The chemical problem at this site was one of mixed character. On the helical surface of the target, the lysozyme inhibitor LprI-like N-terminal domain-containing protein from Advenella kashmirensis, acidic and basic side chains lay among aromatic and aliphatic ones, and a binder had to accommodate them all.

Target sequence: MVFAYPGNESYAATQGDMNQAANTDYKKADARLNKVYREVLNKLEASQKTDLKAAQNAWIQYRDLDCKFQSSGAQGGSIQAMLVAGCLTDKTKARADELNTLLQCQEGDVSCVTAP

Starting binder, a 125-residue nanobody: QVQLVETGGGLVQAGGSLRLSCAASGRTSGIHAIAWFRQAPGTEREFVALIESLGISGYADSVKGRFVISRDNDKNMAYLQMNSLKSEDTAIYYCGAKEIQFGFDDLLTDDVDYWGQGTQVTVSS

Computed backbone of the complex, before any changes:
Amino acid sequence: MVFAYPGNESYAATQGDMNQAANTDYKKADARLNKVYREVLNKLEASQKTDLKAAQNAWIQYRDLDCKFQSSGAQGGSIQAMLVAGCLTDKTKARADELNTLLQCQEGDVSCVTAP
Amino acid sequence: QVQLVETGGGLVQAGGSLRLSCAASGRTSGIHAIAWFRQAPGTEREFVALIESLGISGYADSVKGRFVISRDNDKNMAYLQMNSLKSEDTAIYYCGAKEIQFGFDDLLTDDVDYWGQGTQVTVSS
Repeated sequence: MVFAYPGNESYAATQGDMNQAANTDYKKADARLNKVYREVLNKLEASQKTDLKAAQNAWIQYRDLDCKFQSSGAQGGSIQAMLVAGCLTDKTKARADELNTLLQCQEGDVSCVTAP
Repeated sequence: QVQLVETGGGLVQAGGSLRLSCAASGRTSGIHAIAWFRQAPGTEREFVALIESLGISGYADSVKGRFVISRDNDKNMAYLQMNSLKSEDTAIYYCGAKEIQFGFDDLLTDDVDYWGQGTQVTVSS
């Protein structure tokens, strides 16, 4: 698996290059999640903020444990860092998408916690 | 409850190096990020560096290329290696821990769940 690589090399990226590209992708996904998360918090009442924070903490623990588990077949190898960062990226993007749906709630929708 | 204790501060000449340590104890299993902040007299506490439980790290622009954060999860330790120190690095350095993940360049003091008591770093010119 080869990530999009910002360099202009004419051959396959080294494992070190792919690890760095994967970390960069993760940092972008993390920034997006944090932005969406803060926007959702701003729409919530105090008790609902407490519930979201608890859910987010549980999700972070799940993400990290599952990504450690999923990468364990490469433990001790140079590819493990790329697999961990890719797993973190994929799960972080999915979580950001989940929270983003809460920014699109229509007024009066009782099934949506953030609906005005 | 989590307790954080910083060590390794002191007086150093400009251009020199120091290594700060942050020891975490208590219910550390819920910590997903450890960060360093600093506060000079008359200023607000500012973000320096952060490292997540799986080792991905981020830095404030003012320290990129000079400071390196690392952690040892088995010992519940985080480290800040500070190189090429400048007089503007003089501050009290605080270790902070967070249960919720933050962006690498946007950790606010209100987002930190646990603080250490701080260690003084003084850089003489």

Residues are numbered sequentially along each chain, not by an antibody scheme. Every structure and effect on binding described here was computed, not measured. Each trial was built on and compared with the best design so far, called the reference. The first reference was the starting nanobody, which could not be placed on the target with confidence.

Trial 1 made the substitution F104I in CDR3, and the binder's hold on the target was predicted to loosen. An aromatic ring gave way to a smaller, branched side chain, but neither version had a reliable pose from which to read a cause. Phe104 stayed.

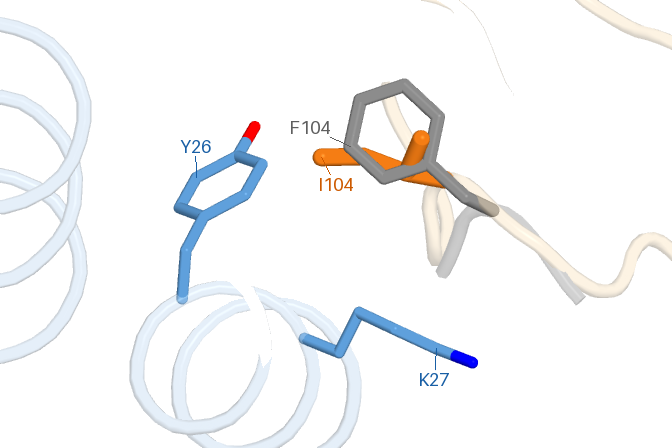
F104I beside the target's Tyr26 and Lys27, with the old binder laid onto the new pose, the old side chain in gray, the new in orange and target residues in blue. Each close-up shows one of several predicted models, with close polar atoms joined by dashes; some don't hold up in repeat predictions, and the text doesn't count them.

Following E52F in CDR2, the binder in trial 2 was expected to bind less tightly. The substitution traded a carboxylate for a bulky, nonpolar ring. The placement was uncertain before and after, so the loss went unexplained, and Glu52 was retained.

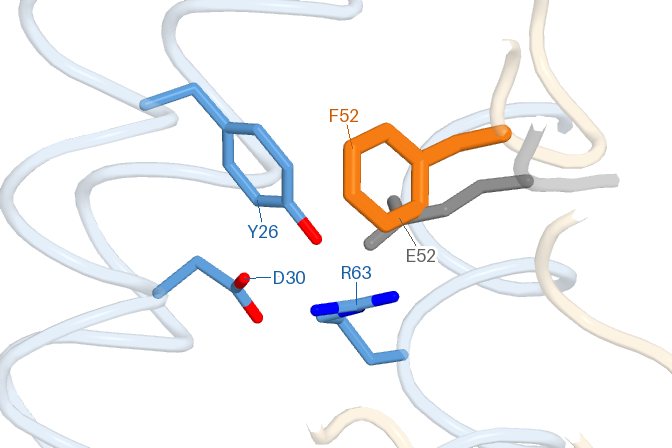
E52F with the target's Tyr26, Asp30 and Arg63.

In trial 3, S57L, also in CDR2, reduced predicted binding. Leucine added hydrophobic bulk in place of a small hydroxyl group, again with no dependable contacts to compare. The reference kept its serine.

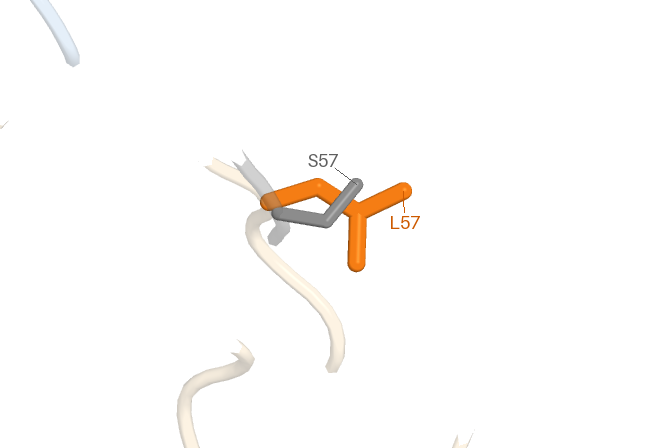
S57L, with no target residue near enough to be drawn.

When the binder took on E99V and F104K in trial 4, the result was a computed loss of binding. The pair made CDR3 more positive by removing an acid and adding a base. The pose remained unresolved, neither substitution could be singled out, and both were dropped.

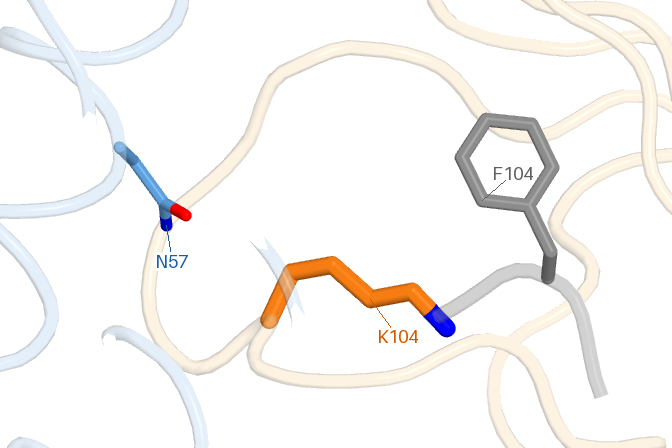
F104K and the target's Asn57, with the old binder laid onto the new pose.

When H32N in CDR1 and L108R in CDR3 were introduced in trial 5, predicted binding improved. The nanobody now had a credible pose, in which its Asn32 lay against the target's Ile60 while Arg108 made no lasting contact. The smaller amide may have fitted where histidine did not, but arginine could have acted indirectly, and neither was tested alone. Both entered the reference.

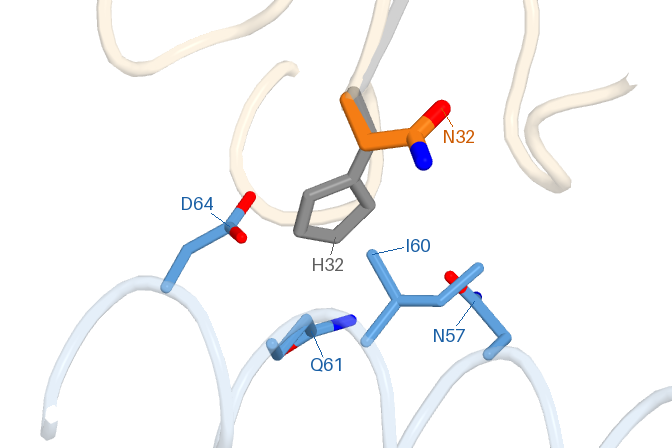
H32N among the target's Asn57, Ile60, Gln61 and Asp64.

With F104I in place on this new background, modelled binding in trial 6 was weaker than for the reference. The binder's Phe104 had rested against the target's Tyr26 and Lys27, and with isoleucine the pose became uncertain. A flat ring probably covered the tyrosine and the lysine's hydrocarbon stem better than a branched chain could. Phenylalanine stayed.

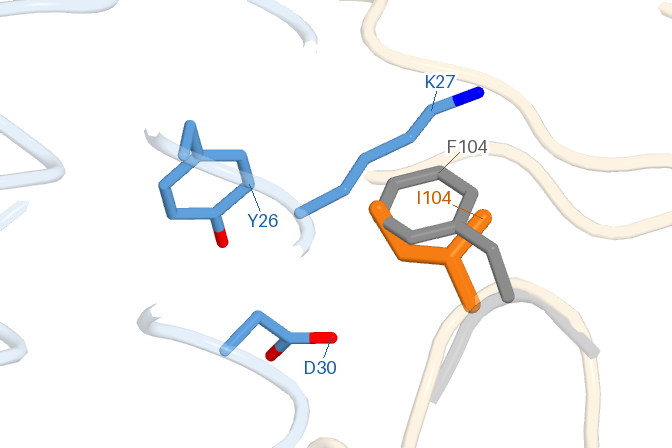
F104I near the target's Tyr26, Lys27 and Asp30.

Trial 7 made the substitution F104Y, and the binder's hold was predicted to loosen. Tyrosine preserved the ring that had met the target's Tyr26 and Lys27, yet no reliable pose survived, and it was rejected. Aromatic character alone seemed insufficient: the added hydroxyl may have lacked either room or a hydrogen-bond partner.

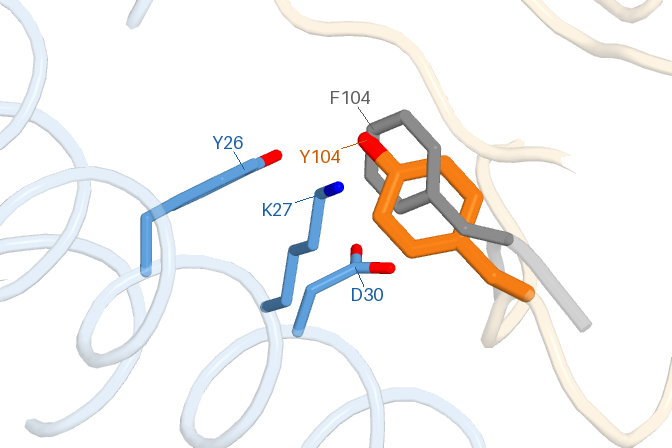
F104Y near the target's Tyr26, Lys27 and Asp30.

Following G103K in CDR3, the binder in trial 8 was expected to bind far less tightly. Gly103 had only grazed the target's Asp30 and Asn34, and the lysine variant could not be placed reliably, despite that nearby acid. The loop may have needed glycine's small size or backbone freedom, and the glycine was kept.

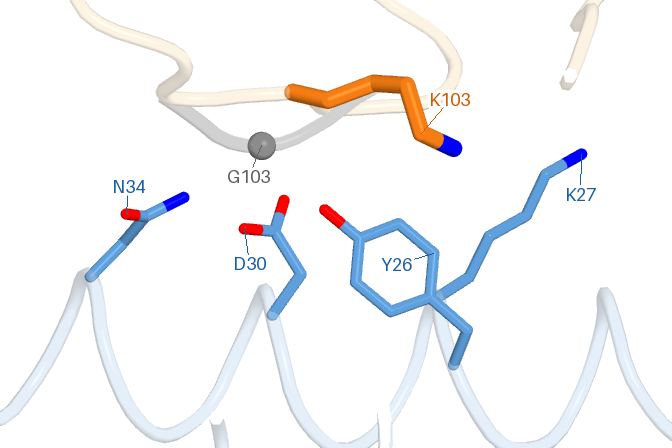
G103K with the target's Tyr26, Lys27, Asp30 and Asn34.

In trial 9, I100Y reduced predicted binding. Ile100 of CDR3 had nestled against the target's Tyr37, Lys53 and Ile60, a setting suited to a compact hydrophobic group. Tyrosine left the pose in doubt, plausibly because its long, rigid side chain did not fit there, and it was discarded.

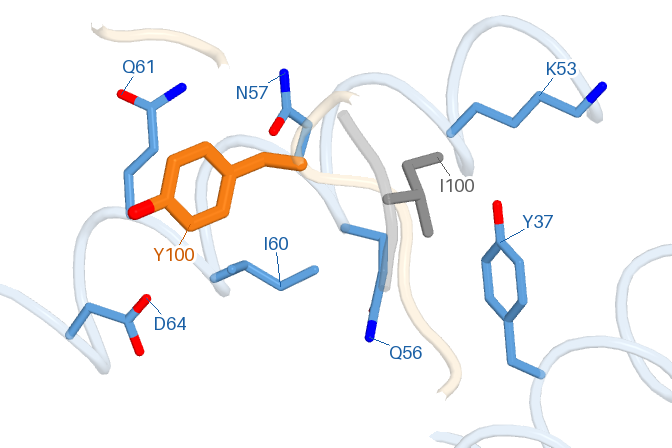
I100Y laid onto the earlier design's pose, with target residues including Tyr37, Lys53 and Ile60.

When the binder took on S57R in trial 10, the result was a large computed loss of binding. Its Ser57 had been linked to the target's Lys27 by a backbone hydrogen bond, whereas the arginine variant had no trustworthy pose. Repulsion from that lysine was conceivable, but could not account for the earlier loss with neutral leucine. Serine remained.

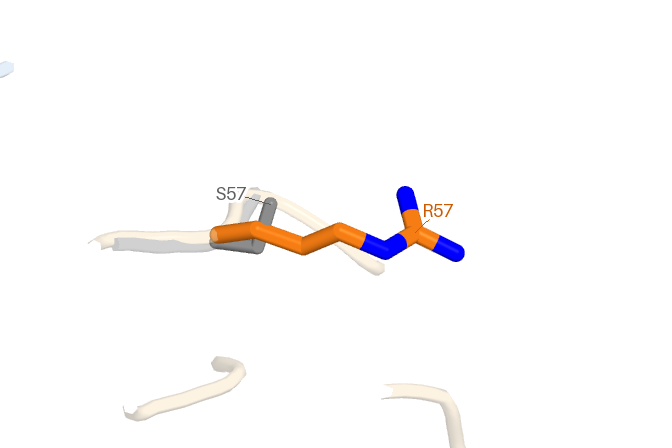
S57R, with no target residue within drawing range.

When S57W was introduced in trial 11, predicted binding weakened. The pose holding the backbone bond to the target's Lys27 again gave way to an uncertain one, this time with no added charge. Bulk seemed the likelier common factor, and tryptophan was not adopted.

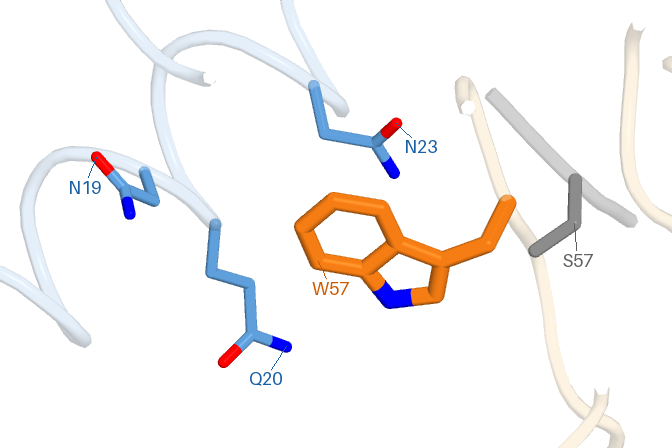
S57W with the target's Asn19, Gln20 and Asn23.

With S57I in place, modelled binding in trial 12 was far weaker than for the reference, which stood unchanged. The link to the target's Lys27 could no longer be established. Every replacement for the binder's Ser57 had been larger and had fared worse, suggesting that a small residue helped position the CDR2 backbone. Size did not explain why isoleucine cost more than tryptophan.

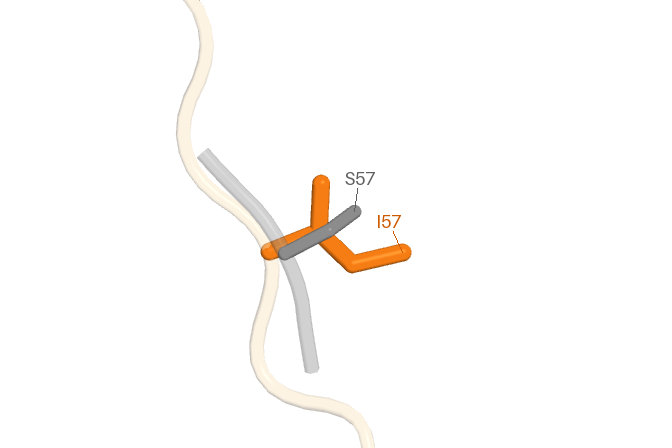
S57I laid onto the earlier design's pose, with no target residue close enough to show.

Trial 13 combined N32S with G103D, and the binder's hold was predicted to loosen greatly. Asn32 had met the target's Ile60, and Gly103 had brushed its Asp30 and Asn34, but the variant had no dependable pose. Losses with both charges at position 103 were consistent with a need for glycine, although the shorter Ser32 could also have been responsible here. Neither was kept.

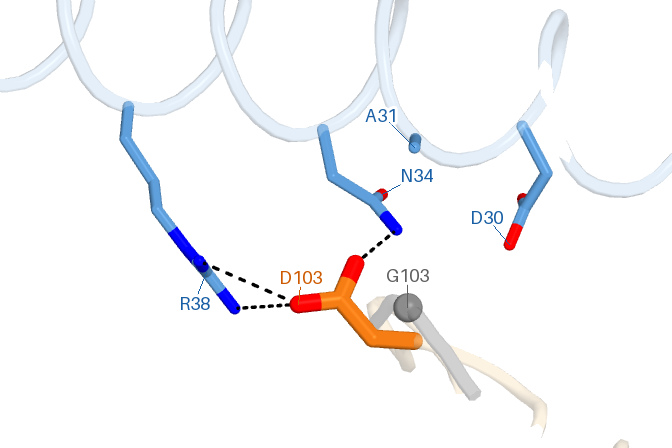
G103D with the target's Asp30, Ala31, Asn34 and Arg38.

Following I56L and E99S, the binder in trial 14 was expected to bind less tightly. Ile56 of CDR2 had lain against the target's Tyr26 and Ala85, while Glu99 of CDR3 only skimmed its Asn57 and Ile60. The pose became unreliable, whether through altered branching, the missing charge or both, and the pair was set aside.

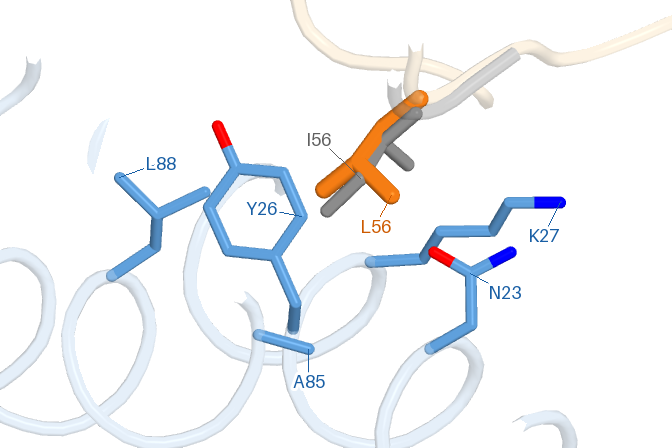
I56L with target residues including Tyr26, Ala85 and Leu88.

In trial 15, E52Q boosted predicted binding by a large margin. The binder's Glu52 had packed against and hydrogen-bonded to the target's Tyr26, but its carboxylate sat close to the target's Asp30. Glutamine kept both interactions without the like charge, and the binder's Ile100 gained contact with the target's Asn57. Relief of repulsion was the likely cause. Phenylalanine had also removed the charge, on the starting background, but had a different shape and no hydrogen-bonding group. Gln52 joined the reference.

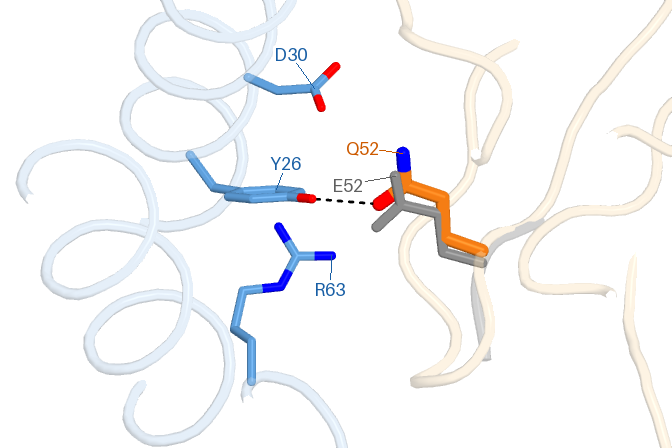
E52Q with the target's Tyr26, Asp30 and Arg63.

When the binder took on Q101D in trial 16, the result was a computed improvement in binding. Gln101 of CDR3 had packed against the target's Ile60. Aspartate kept that contact and formed a salt bridge with the target's Arg63, despite lying near its Asp30 and Asp64. Elsewhere, the binder's Ser29 gained a backbone hydrogen bond to Gln61, and its Glu99 and Asp111 formed salt bridges with Lys53 and Arg38, respectively. These gains apparently outweighed the repulsion, and Asp101 was carried forward.

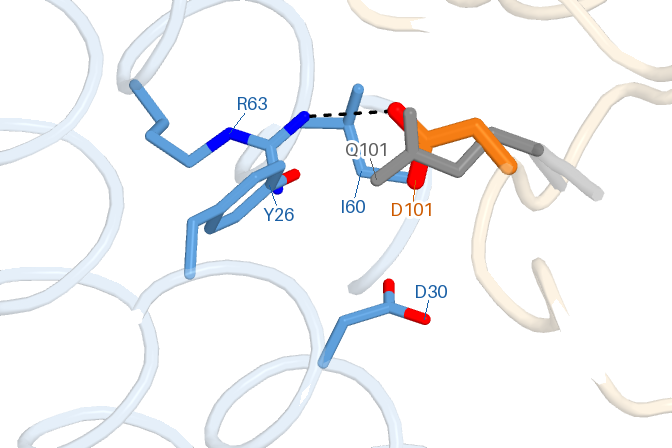
Q101D with the target's Tyr26, Asp30, Ile60 and Arg63.

When D111E was introduced into CDR3 in trial 17, predicted binding improved. Both acids formed a salt bridge with the target's Arg38, so the visible gains lay elsewhere. The binder's Phe102 now met the target's Trp59 and Ile60, and its Asp106 gained a backbone hydrogen bond to Arg38. The extra methylene may have let the loop settle while preserving the bridge. Glu111 became part of the reference.

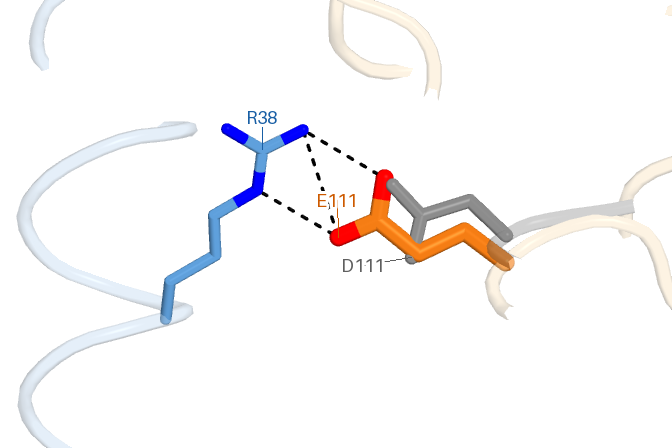
D111E with the target's Arg38.

With E99I and E111D in place, modelled binding in trial 18 was far weaker than for the reference. The binder's Glu99 had packed against the target's Lys53 and formed a salt bridge with it, whereas isoleucine found no stable partner. Asp111 still paired with the target's Arg38. The binder's Ser29 and Gly30 lost backbone hydrogen bonds to Gln61 and Asn57, though its Ser53 gained a hydrogen bond to Asp64. Since E111D simply reversed the preceding gain, the larger loss suggested an added cost from removing Glu99. Both substitutions were rejected.

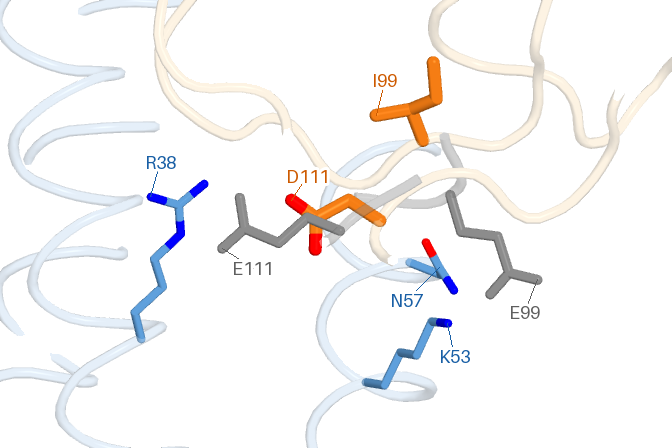
E99I and E111D with the target's Arg38, Lys53 and Asn57.

The best design was therefore that of trial 17, carrying H32N, E52Q, Q101D, L108R and D111E. It had a confidently modelled interface and was predicted to bind far better than the starting nanobody.

Final sequence: QVQLVETGGGLVQAGGSLRLSCAASGRTSGINAIAWFRQAPGTEREFVALIQSLGISGYADSVKGRFVISRDNDKNMAYLQMNSLKSEDTAIYYCGAKEIDFGFDDLRTDEVDYWGQGTQVTVSS

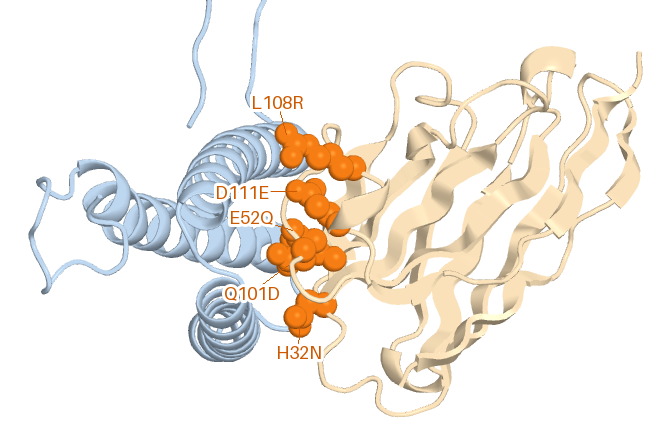
The final complex, with the target in pale blue, the binder in pale orange and the side chains that differ from the start as orange spheres.

Overall, the predictions favored a closely fitted hydrophobic center supplied by CDR3: compact Ile100 against the target's Tyr37 and Ile60, Phe102 against Leu33, Tyr37 and Trp59, and Phe104 against Tyr26 and Lys27. Around it, they favored acids facing the target's bases, with Glu99 and Asp113 at Lys53, Asp101 at Arg63, and Asp106 and Glu111 at Arg38. The roles of Phe102, Asp106 and Asp113 rested on modelled contacts alone. Neutral amides suited two other spots, Gln52 at the target's Tyr26 and, less certainly, Asn32 at its Asn57 and Ile60.

The predictions argued against an acid near the target's Asp30 without a compensating salt bridge, against enlarging the binder's Ser57 or Gly103, and against tyrosine at position 100 or 104 or isoleucine at 104. Removing Glu99 was also disfavored, though it was only ever tried alongside another substitution. Arg108 ended up against the target's like-charged Arg38, and the preference at that position remained unsettled.